# Nanobody side-chain swaps against an Activator of Hsp90 ATPase homologue domain

The target is Activator of Hsp90 ATPase homologue 1/2-like C-terminal domain-containing protein.

Target sequence: MTIHQEVHFKGTPKDIYDLLLNSARFQAMTGGRSAHISTHEGGEVSMFGGDIEARNVELVPNRRIVQTWRSRAWPEGIFSIVRFELQADGTGTRLVFDQNGYPQATHHMLEDGWQKMYWGPMNHALKHH

Starting nanobody, numbered sequentially along the chain: EVQLVESGGGLVQPGGSLTLSCAASGFDIKYRSMAWYRQAPGKKRELVAGIFLFAGTHYMDSVKGRFTISRDNAKNSVYLQMNSLRAEDTAVYYCATNIKTGLENLLDPEAYNLWGQGTLVTVSS

Computed backbone of the complex, before any changes:
């Protein structure tokens, strides 16, 4: 199984890109859980106080982010690949999200988790910025 | 002041049921992995159940099918529904959350640095 989600945001592609890669902004939008996010390809990423670990695979400014991505609750050595594609859409942005390689049993939790832990908080942060 | 407070422990007969509650204050559980541990006299603290960010629930083998962990973010609380209780379930039950960076395994008690005081469950005729 794979995850595919599409979300519209009122911010620009740059606004969305920055929310996903700026440590201070990510930390603020996720309830103050620590975030340490490299802005370089190959760089390490820690989010949600370390509950989520990632590594940047491809970064195309304001357009695409590809990361390895895993929960620390997953068996060691198991990671998924996530892709965030950003497309300008009027005065807002369409985010096209794909995830592959996660443990099959976590599919529904991941689908719900992206909505509640990423897209919802991101929408809230953009309205108050 | 951040804290976790357990409640709902008590004396119950074998085959009975209890619901444990864990109330968090000073922080929001929405963005956190939460776990229940237990410790019987003379034994090590062991993971009973966890509810992990993006990873769903985990149960130790001996409680699987009998216990259910759940969360209510609006009440800032985590619950452990314990059914079909056995004498071997007698222990002090602790609620915990993951704060430590750098640990690779949320099943390890060393991954957690905020713990409640515990609530005693006694399963006895």
């Amino acid at each position: 199984m794979t995850i595919h989600q599409e979300v519209h945001f009122k911010g620009t592609p740059k606004d969305i890109y920055d929310l996903l890669l700026n440590s201070a902004r990510f930390q603020a939008m996720t309830g103050g859980r620590s975030a340490h996010i490299s802005t370089h390809e190959g760089g390490e990423v820690s989010m949600f106080g370390g509950d989520i670990e990632a590594r940047n695979v491809e970064l195309v400014p304001n357009r695409r982010i590809v990361q390895t991505w895993r929960s620390r609750a997953w068996p060691e050595g198991i990671f998924s690949i996530v892709r965030f594609e950003l497309q300008a859409d009027g005065t807002g942005t369409r985010l096209v999200f794909d995830q592959n390689g996660y443990p099959q049993a976590t599919h529904h939790m991941l689908e719900d988790g992206w909505q509640k832990m990423y897209w919802g908080p991101m929408n809230h942060a953009l309205k108050h910025h | 002041e951040v804290q976790l407070v357990e409640s709902g422990g008590g004396l119950v007969q074998p085959g009975g049921s209890l619901t444990l509650s864990c109330a968090a204050s000073g922080f929001d559980i929405k963005y956190r992995s939460m776990a229940w541990y237990r410790q019987a006299p003379g034994k090590k603290r062991e993971l009973v159940a966890g509810i992990f960010l993006f990873a769903g629930t985990h149960y130790m083998d001996s409680v699987k099918g009998r216990f259910t962990i759940s969360r209510d973010n609006a009440k800032n609380s985590v619950y452990l529904q314990m059914n079909s209780l056995r004498a071997e379930d007698t222990a002090v039950y602790y609620c915990a959350t993951n704060i430590k960076t750098g640990l690779e395994n949320l099943l390890d008690p060393e991954a957690y640095n905020l713990w409640g005081q515990g609530t005693l469950v006694t399963v006895s005729s």

Every structure, gain and loss described here is a computational estimate, not a measurement.

## Asn98Lys

The swap Asn98Lys, in the binder's CDR3, is predicted to stabilize the complex greatly. Asn98 has a backbone-mediated hydrogen bond with target Arg33. Lys98 instead forms a salt bridge with target Asp51 and a hydrogen bond to the backbone of target Gly49, so its reach and positive charge probably suit this acidic spot.

Nearby, binder Thr101 gains contacts with target Ser34 and Gly49, and binder Gly102 pairs its backbone with that of Gly49. Binder Ser33 and Leu53 lose backbone hydrogen bonds to target Asp51 and Ser71, respectively. This candidate becomes the template, the design on which further swaps are made and judged.

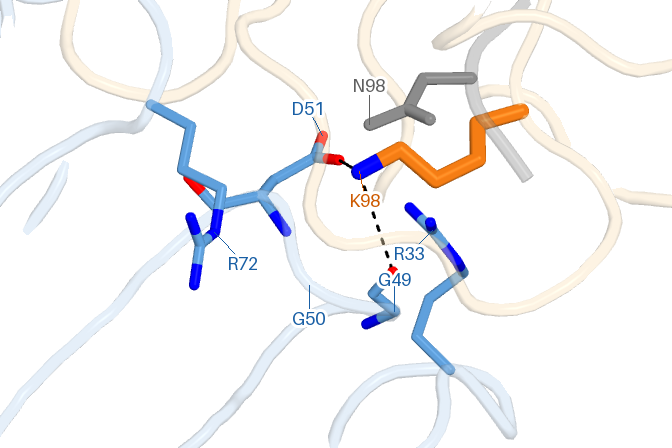
Asn98Lys, with the old side chain in gray, the new one in orange, and target Arg33, Gly49 and Asp51 among the residues in blue. The close-ups each come from a single predicted structure, whose polar contacts are dashed; the text counts only contacts that most of the models share.

## Lys98Pro + Thr101Lys

Together, Lys98Pro + Thr101Lys are computed to be strongly unfavorable. Proline cannot keep the salt bridge to target Asp51 or the bond to target Gly49. Binder Lys101 only grazes Gly49 and lacks threonine's hydrogen bond to target Ser34. Backbone bonds from binder Gly102 and Leu103 also disappear, suggesting a wider disturbance of CDR3 that either swap could cause. The template is unchanged.

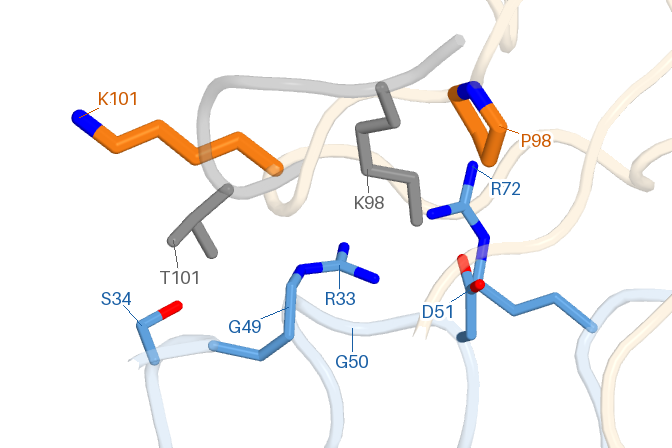
Lys98Pro + Thr101Lys beside target Ser34, Gly49 and Asp51.

## Asn105Ser

Asn105Ser, also in CDR3, is computed to be favorable. Asparagine hydrogen-bonds to the backbone of target Arg72, whereas serine only brushes target Arg72 and Glu76. Meanwhile, binder Leu103 shifts its packing from Arg72 to target Gly50. Losing a bond does not explain a gain, but a smaller side chain may let the loop settle more comfortably. Ser105 joins Lys98 in the template.

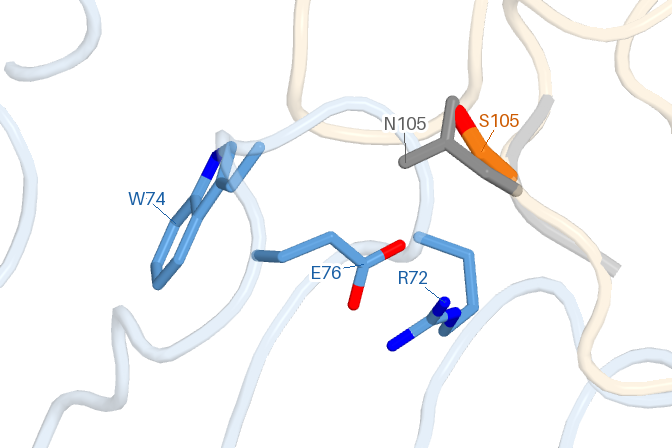
Asn105Ser with target Arg72, Trp74 and Glu76.

## Ser105Leu

A large destabilization of the complex is predicted for Ser105Leu. Serine sits lightly against target Arg72 and Glu76, but the leucine candidate cannot be placed reliably, so its contacts are unknown. A bulky hydrocarbon may fit poorly beside these charged residues, consistent with serine also outranking the larger asparagine. The template keeps Ser105.

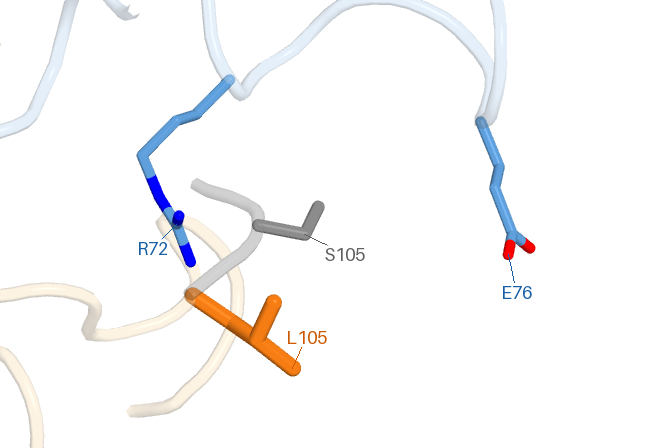
Ser105Leu near target Arg72 and Glu76.

## Phe52Trp

In CDR2, Phe52Trp is computed to be highly unfavorable. Either ring rests against target Ala73, and the losses appear elsewhere: binder Tyr31 leaves target Phe48, and binder Lys98 loses its bond to target Gly49. The larger indole may nudge the nanobody out of register without adding a partner of its own. Phe52 stays.

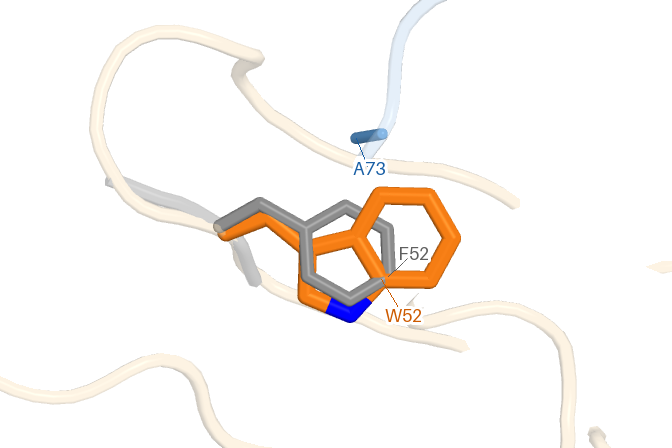
Phe52Trp next to target Ala73.

## Leu103Lys

The CDR3 swap Leu103Lys is predicted to destabilize the complex. The backbone hydrogen bond to target Arg72 survives, but the side chain now lies against Arg72 instead of target Gly50. Bringing a positive charge alongside arginine is a plausible cost that neutral leucine avoids. The swap is not carried forward.

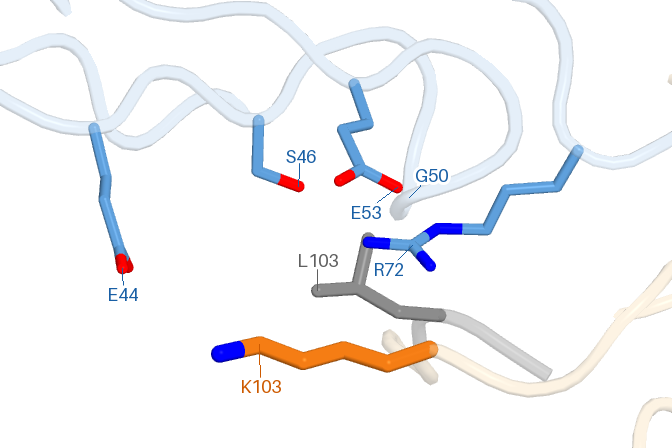
Leu103Lys among target Gly50, Glu53 and Arg72.

## Asp28Ser + Thr101His

The candidate with Asp28Ser + Thr101His is computed to be favorable. Binder position 28, in CDR1, has no persistent target contact with either side chain. In CDR3, His101 retains threonine's hydrogen bond to target Ser34 and its contact with target Gly49. It adds a hydrogen bond to target Ser46 and lies against target Ser34, His36, Ser46 and Gly50.

An imidazole ring offers both a flat face and hydrogen-bonding nitrogens, which seems apt for this polar, glycine-rich patch. The contacts point toward His101, but neither swap is tested alone. Both enter the template.

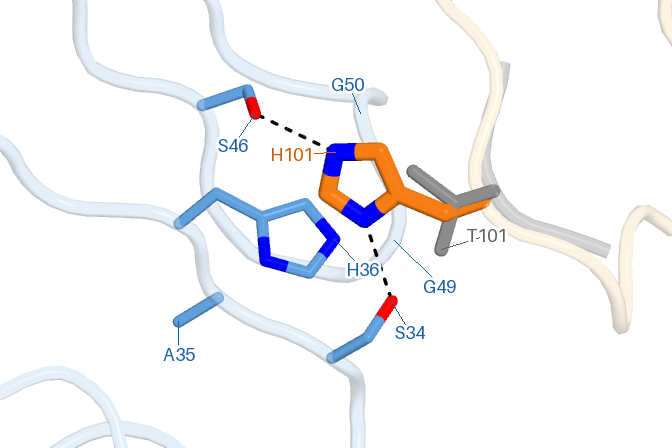
Thr101His with target Ser34, His36, Ser46, Gly49 and Gly50.

## Leu106Asn

Leu106Asn is predicted to destabilize the complex substantially. This CDR3 position keeps its backbone pairing with target Arg72 and still touches Arg72 and Ala73, but it no longer reaches target Asp51. Binder Lys98 loses its bond to target Gly49, and binder Leu103 moves from target Gly50 and Glu53 to Arg72.

New hydrogen bonds from binder Leu53 to target Ser71 and from binder Ser105 to target Arg72 apparently do not compensate. Leucine's nonpolar bulk may brace the loop, and the template retains it.

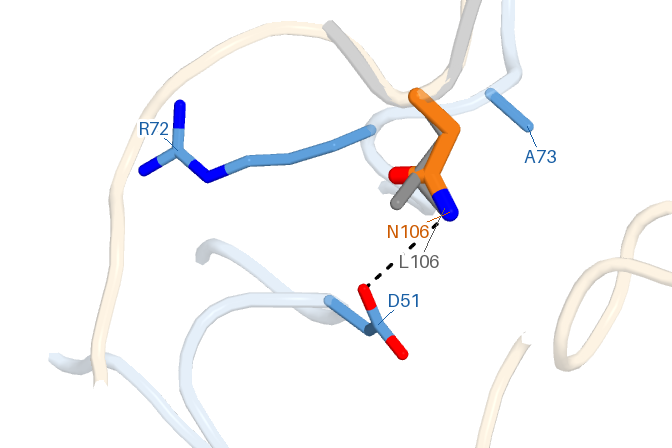
Leu106Asn beside target Asp51, Arg72 and Ala73.

## Arg32Trp + Leu53Phe

The pair Arg32Trp + Leu53Phe is computed to be very unfavorable. In the template, CDR1 Arg32 touches target Arg33 despite their like charges, while CDR2 Leu53 nestles against target Phe48, Asp51 and Met117. The candidate has no dependable binding geometry. Added aromatic bulk may outweigh any relief of charge repulsion, but the responsible position cannot be identified. Neither swap is kept.

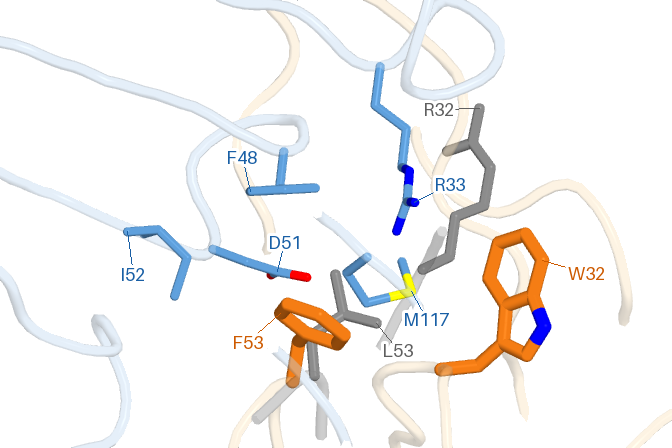
Arg32Trp + Leu53Phe with target Arg33, Phe48, Asp51 and Met117.

## Phe54Ile

With Phe54Ile, the complex is predicted to be much less stable. Binder Phe54, in CDR2, occupies a largely hydrophobic pocket formed by target Phe48, Ile52 and Trp69 and the helical residues Leu110, Gly113, Trp114, Met117 and Tyr118. Isoleucine loses Phe48, Leu110 and Trp114. Packing also lapses between binder Tyr31 and target Arg33, and between binder His101 and target Ser34 and His36. A short, branched side chain probably underfills the pocket, and Phe54 remains in the template.

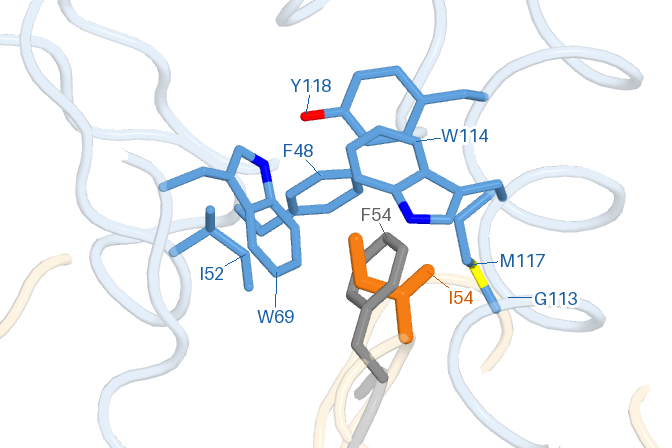
Phe54Ile among target Phe48, Ile52, Trp69, Trp114, Met117 and Tyr118.

## Phe54Asn + Leu103Gln

Combining Phe54Asn + Leu103Gln is computed to be sharply unfavorable. The swaps replace the binder's pocket-filling ring and the leucine that meets target Gly50 and Glu53, and no trustworthy arrangement of the complex emerges. A small polar amide would be expected to suit the hydrophobic pocket poorly, although Gln103 may contribute too. The template stands.

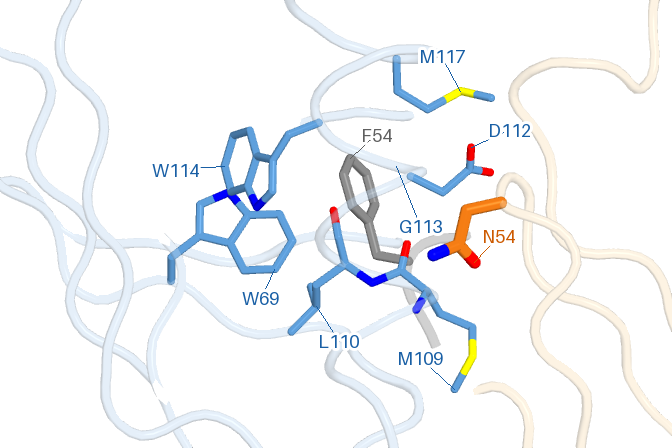
Phe54Asn, overlaid on the template's pose, with target Trp69, Leu110, Trp114 and Met117.

## Phe54Met + His101Thr

Phe54Met + His101Thr is predicted to destabilize the complex. Methionine preserves contact with target Trp69, Gly113, Trp114, Met117 and Tyr118 but gives up Phe48, Ile52 and Leu110. Threonine keeps only the bond to target Ser34 and the contact with target Gly49. Binder Leu103 again shifts to target Arg72, whose backbone gains a bond from binder Ser105. Both swapped positions cover less of the target, so either may account for the decline, and neither swap is adopted.

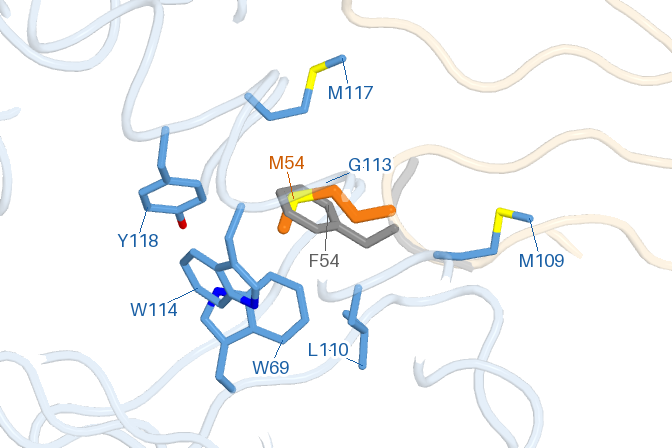
Phe54Met with target Trp69, Gly113, Trp114, Met117 and Tyr118.

## Ser33Tyr

The computed effect of Ser33Tyr, in CDR1, is strongly unfavorable. Binder Ser33 hydrogen-bonds to target Asp51, the same residue that binder Lys98 engages. The tyrosine candidate's placement is too uncertain to read contacts from. Tyrosine carries its hydroxyl at the far end of a large ring, for which there is probably no room. Ser33 is retained.

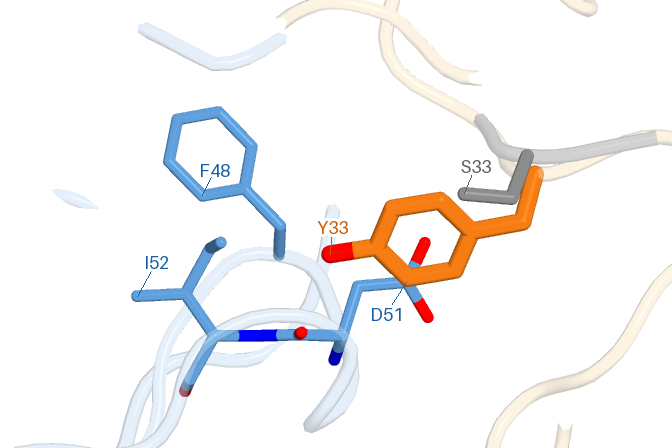
Ser33Tyr, overlaid on the template's pose, near target Phe48, Asp51 and Ile52.

## Ser33Thr + Leu53Lys

Ser33Thr + Leu53Lys is predicted to destabilize the complex severely. Here too, the binding mode is unresolved. Threonine's extra methyl could crowd the approach to target Asp51, while lysine would put a charge where leucine meets the nonpolar target residues Phe48 and Met117. These possibilities cannot be separated, and both swaps are dropped.

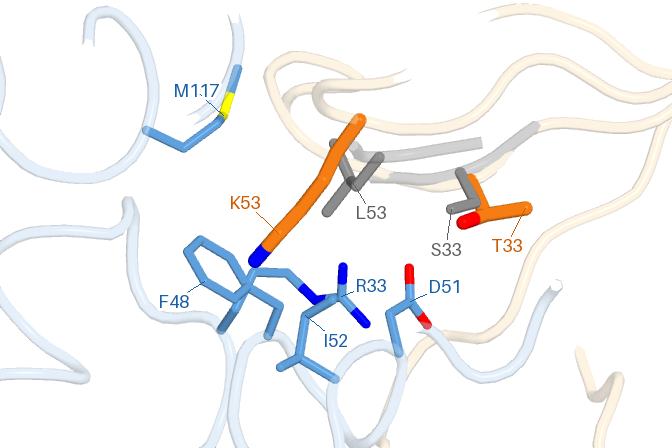
Ser33Thr + Leu53Lys, overlaid on the template's pose, with target Phe48, Asp51 and Met117.

## Lys98Ser

On its own, Lys98Ser is computed to be highly unfavorable. Serine merely skims target Arg33, forfeiting the salt bridge to target Asp51 and the bond to target Gly49. Binder Leu53 also parts from target Met117, and binder Leu103 from target Gly50 and Glu53. As with asparagine, a short neutral side chain seems unable to replace lysine's reach and charge. The template keeps Lys98.

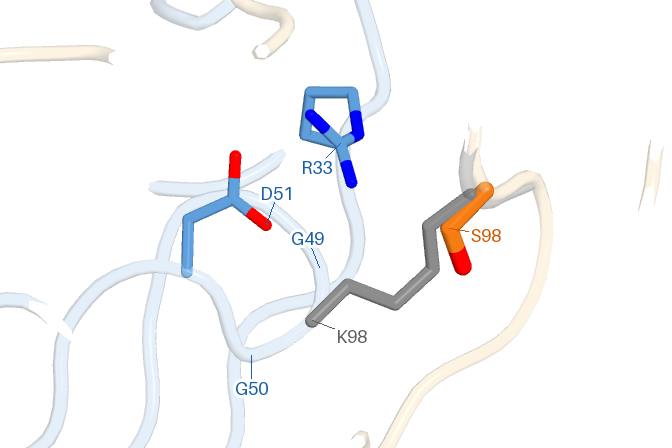
Lys98Ser beside target Arg33, Gly49, Gly50 and Asp51.

## Asp28Ser + Asn98Lys + Thr101His + Asn105Ser

The best design in the series carries Asp28Ser + Asn98Lys + Thr101His + Asn105Ser. Together these swaps are predicted to stabilize the complex greatly relative to the start, and the interface is modelled with confidence.

Final sequence: EVQLVESGGGLVQPGGSLTLSCAASGFSIKYRSMAWYRQAPGKKRELVAGIFLFAGTHYMDSVKGRFTISRDNAKNSVYLQMNSLRAEDTAVYYCATKIKHGLESLLDPEAYNLWGQGTLVTVSS

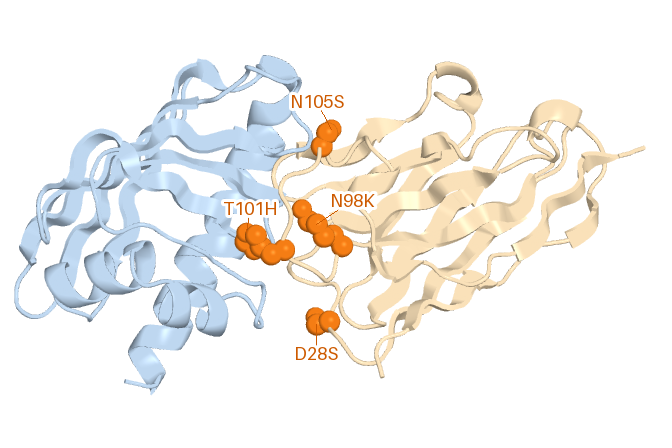
The whole final complex, with the target in pale blue, the binder in pale orange and the side chains that differ from the start as orange spheres.

## What this target wants from a binder

The predictions favor phenylalanine at binder position 54, filling the pocket between target Phe48, Trp69 and the helix bearing Met117. Around it, they support keeping binder Phe52 and Leu53, although Leu53 is only varied alongside other swaps. Binder Tyr31 also makes broad contact but is untested.

At target Asp51, the preferred binder partners are a long, positive Lys98 and a small, hydrogen-bonding Ser33. The rest of CDR3 fares best with nonpolar leucines at 103 and 106 and a small serine at 105, with backbone bonds to target Gly49 and Arg72 intact. Binder His101 appears to suit the polar patch around target Ser34 and Ser46, though its gain is seen together with Ser28.

The predictions argue against extra bulk at binder positions 33, 52 and 105, a short neutral residue at 98, lysine at 103, asparagine at 106, and loss of the ring at 54.